Engineer: The target is a NUDIX domain-containing protein from Alphaproteobacteria: MPITRIPGLVSDFAKGYATPKIDVRGALIEGGKVLLVREKSDGRWTLPGGFADIGRSASENVVTEIHEEAGLQVSATHLYSVRHKAKSPYDPDARDFYKLFFLCERSGEMTMKAGIETSEVGFFAPVDLPDLSRGRVLESDIRSAFAFQNGAQRFATFD

The starting minibinder is: SEAERRAERKRTMAIFRKRYAAIASSGTLSEEAKKEQFRELIGIMQHYAQKTDLTDAEGLALWELIQAAKKKV

The two are predicted to dock like this:
């Protein structure tokens, strides 16, 4: 039976190959604290990031996301982790994607945008993290960023 | 519009749930045929998830249905 033969179902989405989406996350660590943003959708905190847009590299996407979500200018300096979401202990999701995690550093003077008040932004110590959006980020993703920055983790990890 | 797209996603989820129930409750399909039809439905739902701009809540709901179908295989 063709995959598109369910009564009442429009089959346009079944055409072409389905591939994992790409999610990018950036960890900016300053003074022993990591930059997090609060998601309106669940009221919980995450490393800034999102799905990568076509036409930009993964590092360009993470730089753009940090600017849009936190008003900061950064550069991506290292890839430190690649995770398959579905095979990792994130909250469940039918959407399949790879999560790419980058260390970031400030790359210029930045002024916080007035509109950022609709999404909270803050720096948090790893021993005192707020409630995380566990579909987006795990404590281990944050700990790995610190471990990579301080040299305890020397190579990007993957699953 | 976003309202129309949301309504379409809701209708599609209802179609998936109806198909799941029809396979599960079939008195005429062999167990092997049920498994084959569940595999087909899983593939359709997985493609839908990758091709549709779902909310987090919709992603979870669809994941639960996919897991239920996988248990039948």
């Amino acid at each position: 039976m063709p995959i598109t033969r369910i009564p009442g179902l429009v089959s346009d989405f079944a055409k072409g190959y389905a591939t994992p989406k790409i999610d990018v996350r950036g960890a900016l660590i300053e003074g022993g604290k990591v930059l997090l943003v609060r998601e309106k959708s669940d009221g919980r905190w995450t490393l800034p990031g999102g799905f990568a847009d076509i036409g930009r590299s993964a590092s360009e996407n993470v730089v753009t996301e940090i600017h849009e979500e936190a008003g900061l200018q950064v550069s991506a300096t290292h890839l430190y982790s690649v995770r398959h979401k579905a095979k990792s202990p994130y909250d469940p999701d039918a959407r399949d994607f790879y999560k790419l995690f980058f260390l970031c550093e400030r790359s210029g003077e930045m002024t916080m945008k007035a509109g950022i008040e609709t999404s909270e932004v803050g720096f948090f110590a790893p021993v005192d993290l707020p409630d995380l959006s566990r579909g987006r980020v795990l404590e281990s993703d944050i700990r790995s960023a610190f471990a990579f920055q301080n040299g305890a983790q020397r190579f990007a990890t993957f699953d | 519009s976003e309202a129309e797209r949301r309504a379409e996603r809701k209708r599609t989820m209802a179609i998936f749930r109806k198909r799941y129930a029809a396979i599960a409750s079939s008195g005429t399909l062999s167990e092997e045929a049920k498994k084959e039809q569940f595999r087909e439905l899983i593939g359709i739902m997985q493609h839908y998830a990758q091709k549709t701009d779902l909310t987090d809540a919709e992603g979870l709901a669809l994941w639960e249905l996919i897991q239920a179908a996988k248990k039948k295989v």

Where do they meet?

Analyst: Mostly on target loops. Binder helix 1 lies against target I6, G8 and L9. Helix 2 runs past target F13 to K21 and reaches D96, while the following loop and helix 3 meet target P92 to R95 and R136. All structures and binding effects here are computed, not measured.

Engineer: The starting design is our parent until a mutant improves on it. What does H47Y/L60E, written H47→Y/L60→E, do?

Analyst: Binder H47 rests on target A18, and L60 on target P92. The pair is predicted to be tolerated, with no gain, so the parent stays. Y47 spreads along target A14 to A18, but E60 only grazes P92 and D93, and binder K51 loses its hydrogen bond to target K15. Gains and losses may cancel.

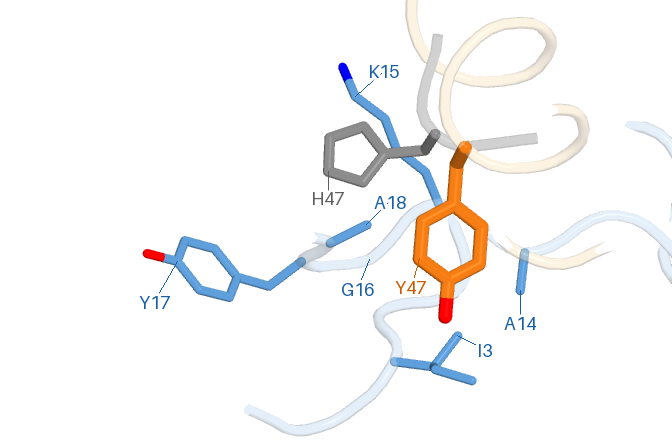
H47→Y beside target A14 to A18, with the old side chain gray, the new one orange and target residues blue. In every panel, a dashed line is a polar contact in that particular model; the description keeps to bonds found in a majority of the models.

Engineer: And F16→I/T55→S?

Analyst: Binder F16 lies against target L9, while T55 just brushes target R95. Predicted affinity is about unchanged. I16 loses the L9 contact and S55 behaves like threonine, suggesting the ring is dispensable here. Neither mutation is kept.

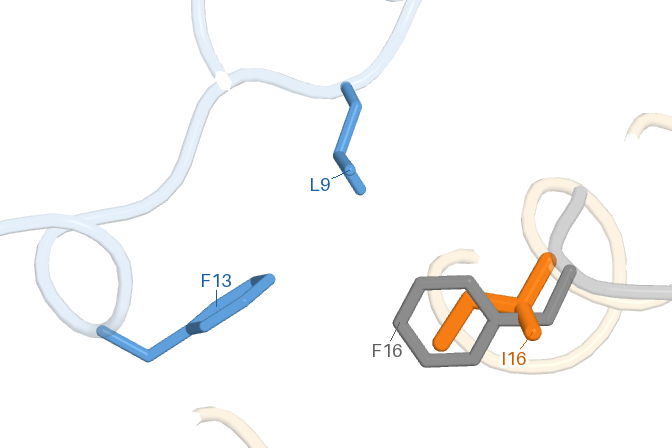
F16→I near target L9 and F13.

Engineer: What about G43→I/W63→Y?

Analyst: Binder G43 has no lasting contact, and W63 covers target P92, D93 and A94. This mutant is predicted to be neutral and is set aside. I43 finds no partner, and Y63 covers the same residues, so a smaller aromatic seems sufficient.

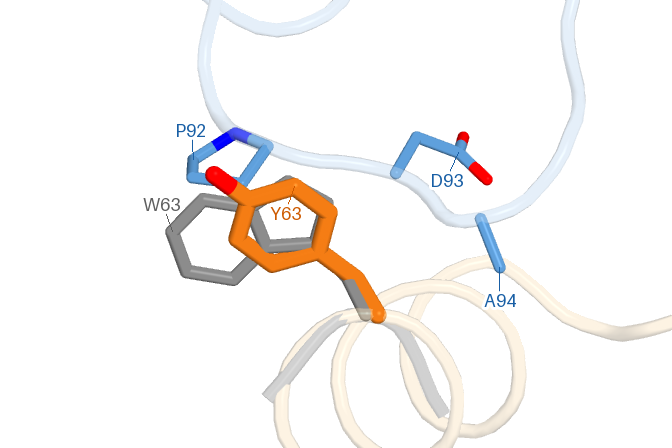
W63→Y at target P92, D93 and A94.

Engineer: How does I44→V/D56→E fare?

Analyst: Binder I44 touches target I3, I6 and F13. D56 forms salt bridges with target R95 and R136, close to the like-charged D93. The mutations are expected to reduce affinity, and the mutant cannot be placed reliably. Valine may underfill the hydrophobic patch, or the longer glutamate may misplace its charge.

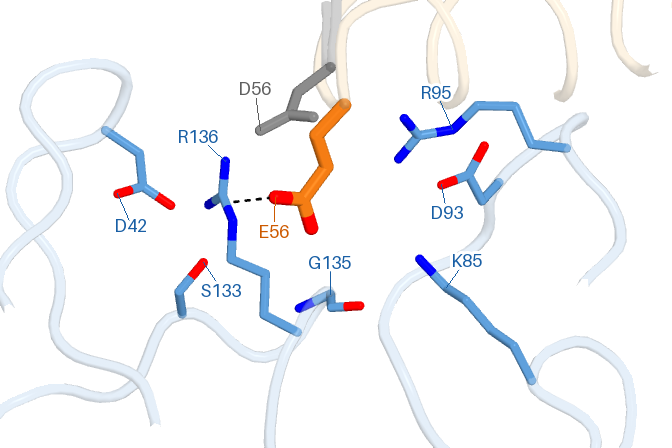
D56→E among target D93, R95 and R136.

Engineer: What happens with A49→F/G59→I?

Analyst: Both binder residues meet target A94, A49 through its methyl group and G59 through a backbone hydrogen bond. Predicted affinity is far lower, with no dependable binding arrangement. Bulk at either position could keep that target loop from settling against the binder.

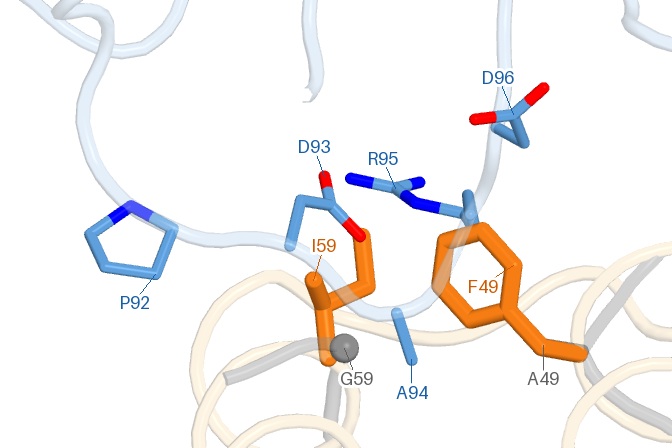
A49→F/G59→I overlaid on the parent's pose near target P92 to D96.

Engineer: And H47→E/K51→D?

Analyst: Binder H47 touches target A18. K51 lies against target F13 and A18 and hydrogen-bonds to the backbone of K15 and Y17. The pair is predicted to weaken binding. Both new residues touch only F13, plausibly because carboxylates cannot donate hydrogen bonds to backbone carbonyls as lysine can.

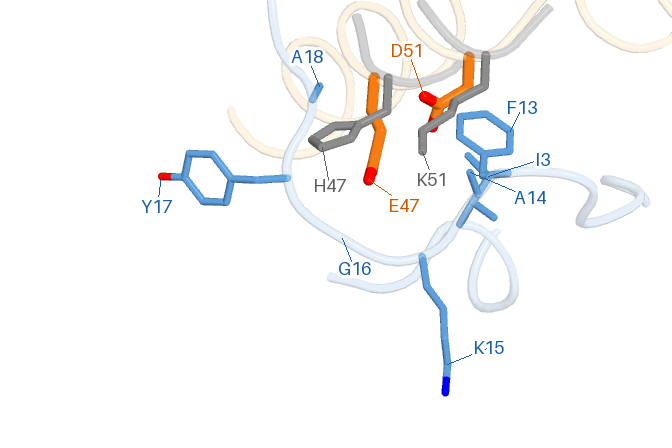
H47→E/K51→D beside target F13 to A18.

Engineer: What of D56→N/I66→V?

Analyst: Binder D56 pairs with target R95 and R136, and I66 skims target A94. Predicted affinity is lower. N56 hydrogen-bonds to R95 but forms no salt bridge, and V66 has no lasting contact. The lost charge pairing is the likelier cause, though it is not isolated.

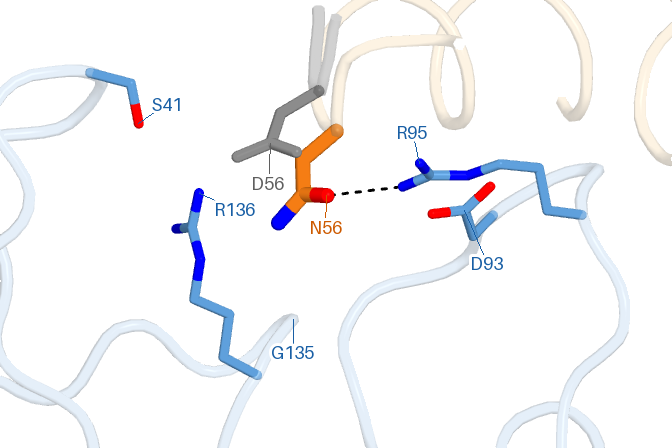
D56→N near target D93, R95 and R136.

Engineer: How about T12→K/A49→R?

Analyst: Binder T12 sits against target L9, and A49 against target A94. This is predicted to be severely damaging, and the complex has no trustworthy geometry. Arginine may crowd A94 and repel target R95, while lysine may suit the hydrophobic L9 poorly.

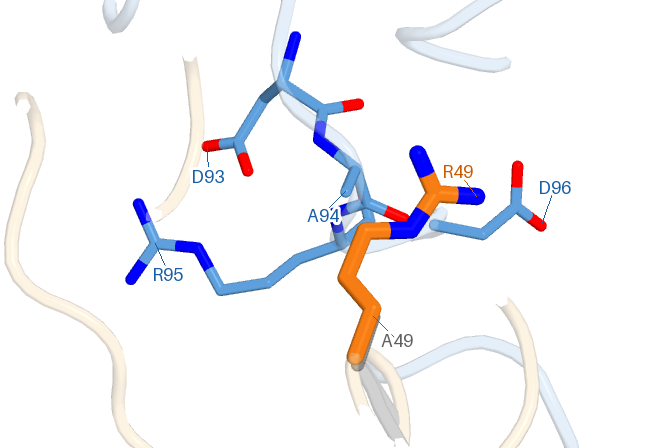
A49→R overlaid on the parent's pose near target D93 to D96.

Engineer: What does T52→V/L54→I do?

Analyst: Both lie in the binder's loop. T52 makes no lasting contact, while L54 leans on target R95 and hydrogen-bonds to it through its backbone. The pair is expected to enhance affinity and becomes the parent. V52 reaches target F13, I54 keeps the R95 contacts, and binder A49 now touches R95 too. Trading a hydroxyl for a methyl probably suits the phenyl ring, and isoleucine may steady the loop.

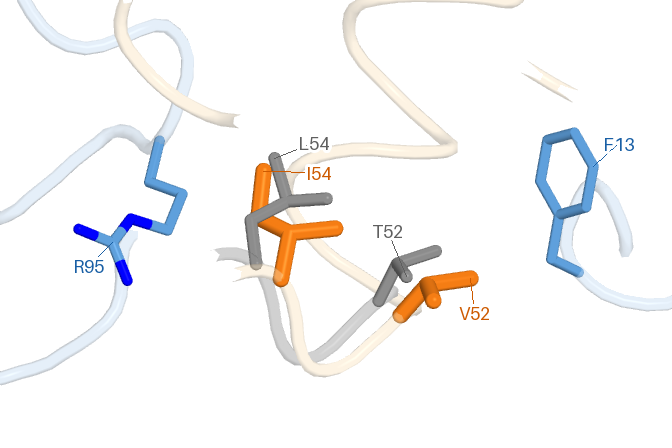
T52→V/L54→I with target F13 and R95.

Engineer: From that parent, what about G43→H/E64→K?

Analyst: Binder G43 only grazes target M1, and E64 has no regular partner. Predicted affinity is higher, so both mutations carry forward. H43 rests on target A14, and binder K51 gains a hydrogen bond to the F13 backbone while leaving A18. The added surface may help. K64 makes no lasting contact, so any contribution from it would be indirect.

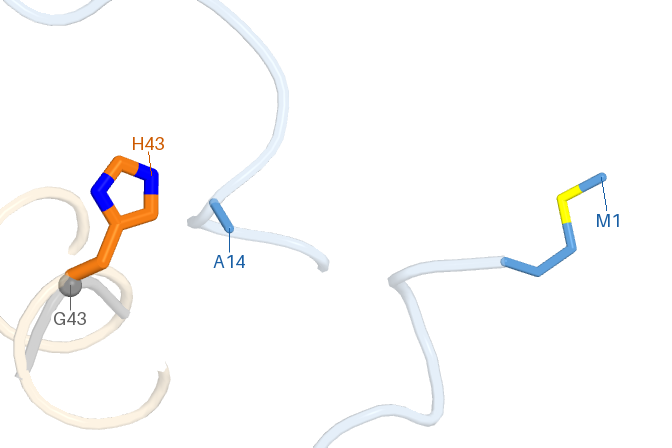
G43→H near target M1 and A14.

Engineer: And F16→Y/I54→L?

Analyst: Binder F16 now touches target I6 and L9, and I54 holds target R95. The mutant is predicted to weaken binding sharply. Y16 retains only L9. L54 keeps its contacts, but binder A49 and Q50 slip off R95, and Y48 off target F13. The hydroxyl may be unwelcome, or isoleucine may position the loop better, though these contacts hardly explain so large a drop.

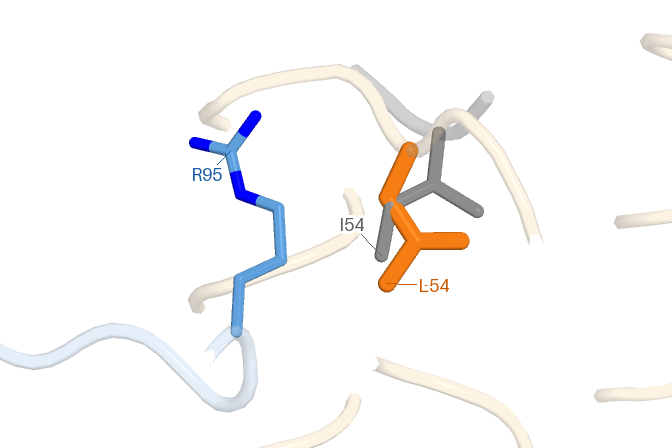
I54→L beside target R95.

Engineer: What happens with R11→A/K51→S?

Analyst: Binder R11 has no persistent contact in this parent, and K51 hydrogen-bonds to the backbone of target F13 and K15. Predicted affinity falls. A11 stays out of contact, and S51 keeps the F13 bond but loses K15, probably because serine is too short.

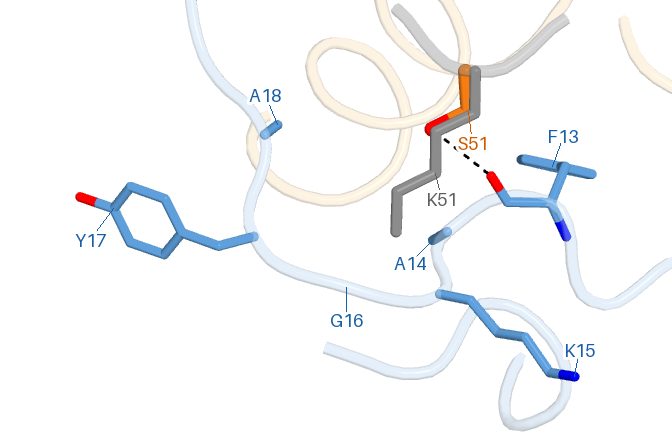
K51→S beside target F13 to A18.

Engineer: How does H47→S/K51→W compare?

Analyst: Binder H47 now hydrogen-bonds to the target F13 backbone and touches F13 and A18, while K51 bonds to F13 and K15. The pair is expected to reduce affinity. S47 scarcely reaches the target. W51 bonds to F13 and covers G16 to A18 but misses K15. Extra surface apparently does not repay the lost hydrogen bonds.

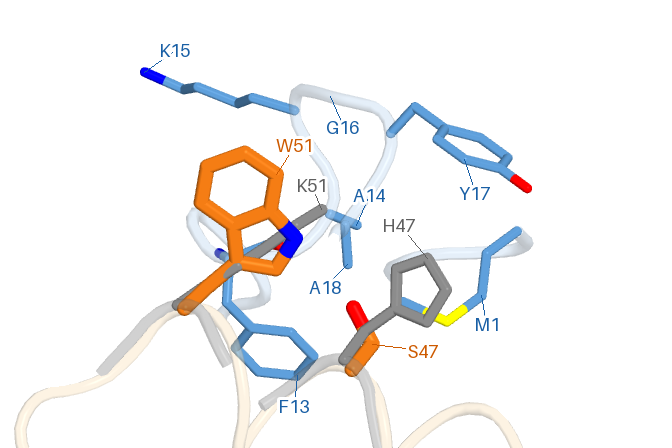
H47→S/K51→W along target F13 to A18.

Engineer: What about A49→G/L62→Q?

Analyst: Binder A49 touches target A94 and R95, and L62 also meets A94. Predicted affinity is much lower, and no reliable complex emerges. Removing a methyl and adding a polar amide may spoil the hydrophobic seat for A94, and glycine could also loosen helix 2.

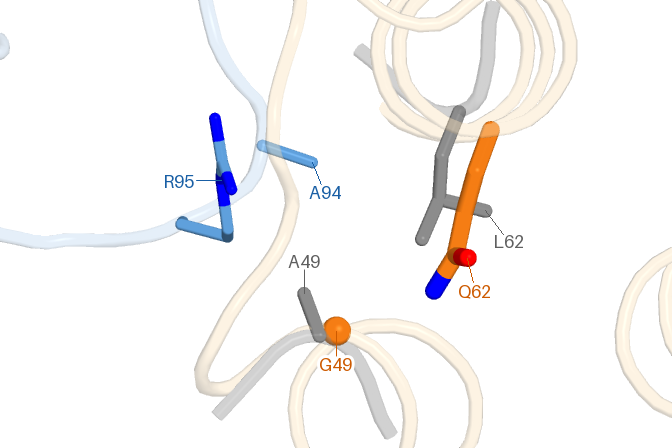
A49→G/L62→Q overlaid on the parent's pose at target A94 and R95.

Engineer: And L41→E/L60→F?

Analyst: Binder L41 brushes target I6, and L60 now only skims target P92. Both together are predicted to be tolerated without benefit, so the parent stands. E41 loses touch and F60 settles on P92. These positions look peripheral, though the effects could offset each other.

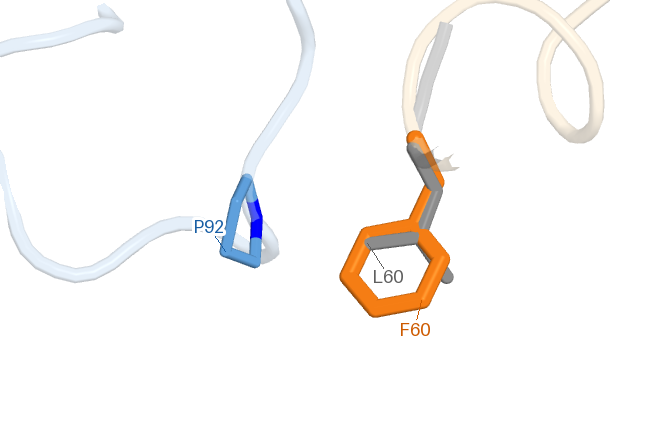
L60→F beside target P92.

Engineer: What does R19→V/H47→N give?

Analyst: Binder R19 lies against target I6, and H47 bonds to target F13 and touches A18. The mutant is predicted to be damaging. V19 touches target T4 instead. N47 keeps the F13 bond but leaves A18, and binder K51 loses its own F13 bond. The histidine ring may help organize this patch, but losing I6 could matter too.

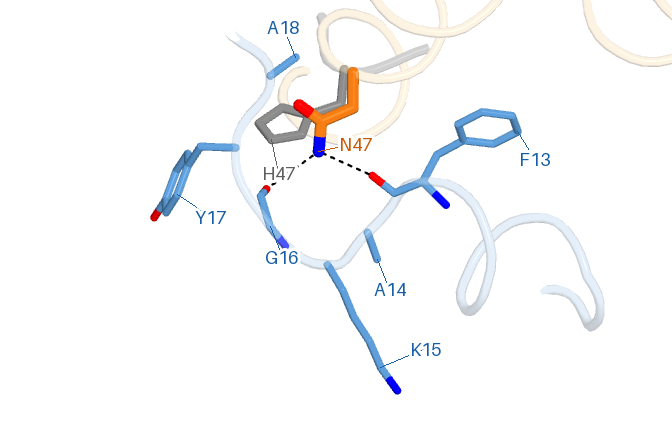
H47→N beside target F13 to A18.

Engineer: How about Y20→F/G59→A?

Analyst: Binder Y20 has no lasting target contact, and G59 shares a backbone hydrogen bond with target A94. The pair is predicted to strengthen binding and becomes the parent. A59 keeps that bond and adds contact with R95. Binder E40 gains a hydrogen bond to target T4, and D56 no longer sits close to target D93. A methyl may fill a small gap and stabilize helix 3, while F20, still out of contact, could act through the fold.

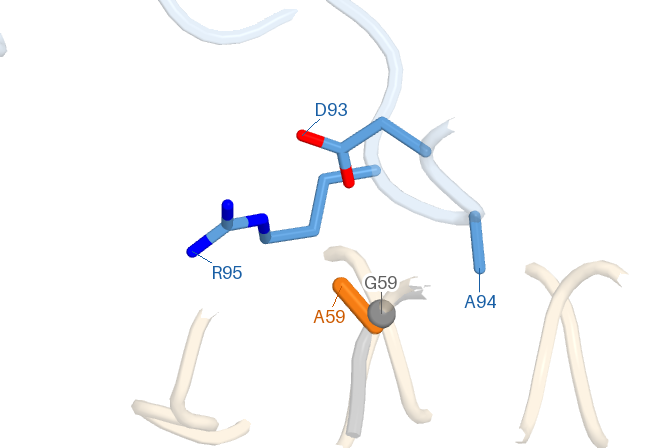
G59→A at target D93, A94 and R95.

Engineer: What happens with K51→Y/I66→Y?

Analyst: Binder K51 bonds to the target F13 and K15 backbone and touches A18, while I66 grazes target A94. This is expected to reduce affinity greatly. Y51 bonds to the target Y17 backbone instead, binder H47 loses its F13 bond, and Y66 finds no partner. The ring at 51 probably disturbs the hydrogen-bond network, although Y66 may share the blame.

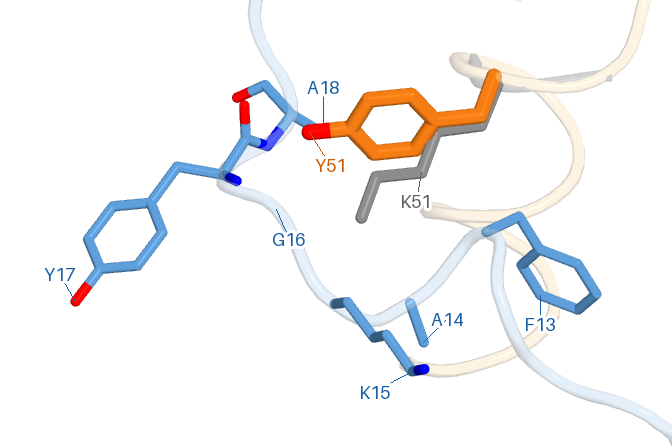
K51→Y beside target F13 to A18.

Engineer: And K51→I/T55→Y?

Analyst: Binder K51 makes those same backbone bonds, and T55 lightly touches target R95. Predicted affinity is far lower, with no credible placement on the target. Isoleucine's side chain cannot hydrogen-bond, and tyrosine might crowd the binder's loop.

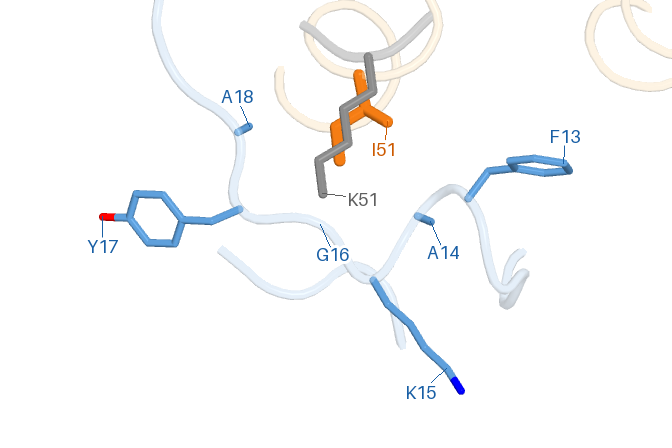
K51→I near target F13 to A18.

Engineer: Which design comes out best?

Analyst: The one carrying Y20→F/G43→H/T52→V/L54→I/G59→A/E64→K. Its predicted affinity is far higher than the starting design's, and its interface is modelled with confidence: SEAERRAERKRTMAIFRKRFAAIASSGTLSEEAKKEQFRELIHIMQHYAQKVDITDAEALALWKLIQAAKKKV

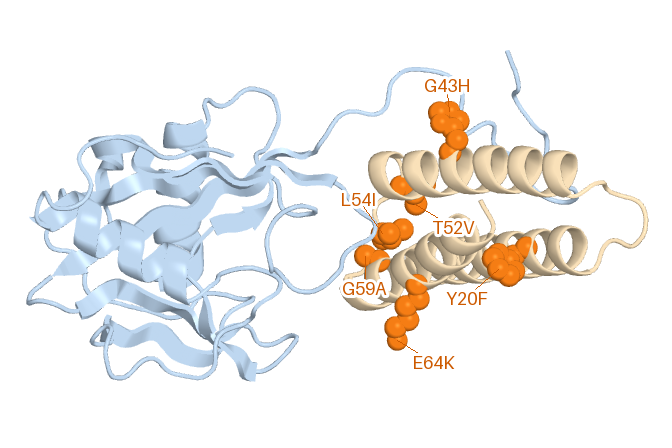
The final complex, with the target pale blue, the binder pale orange and side chains that differ from the start as orange spheres.

Engineer: So what does this target want from a binder?

Analyst: Mutations come in pairs, so individual preferences are inferences. Around target A94 and R95, the predictions favor a snug, nonpolar fit: alanine at binder 49 and 59, isoleucine at 54, leucine at 62 and an aromatic at 63. Binder D56 supplies a short acid for target R95 and R136, and Q50 hydrogen-bonds to the backbone of target T19 and D96.

Along target F13 to A18, they favor binder K51 and H47 as backbone hydrogen-bond partners, with H43 against A14 and V52 against F13. Binder I15, F16 and I44 cover the hydrophobic patch at target I6 and L9.

They argue against replacing binder K51, putting small or acidic residues at 47, adding bulk at 49 or more than a methyl at 59, lengthening or neutralizing D56, and stripping nonpolar surface from the seat for target A94.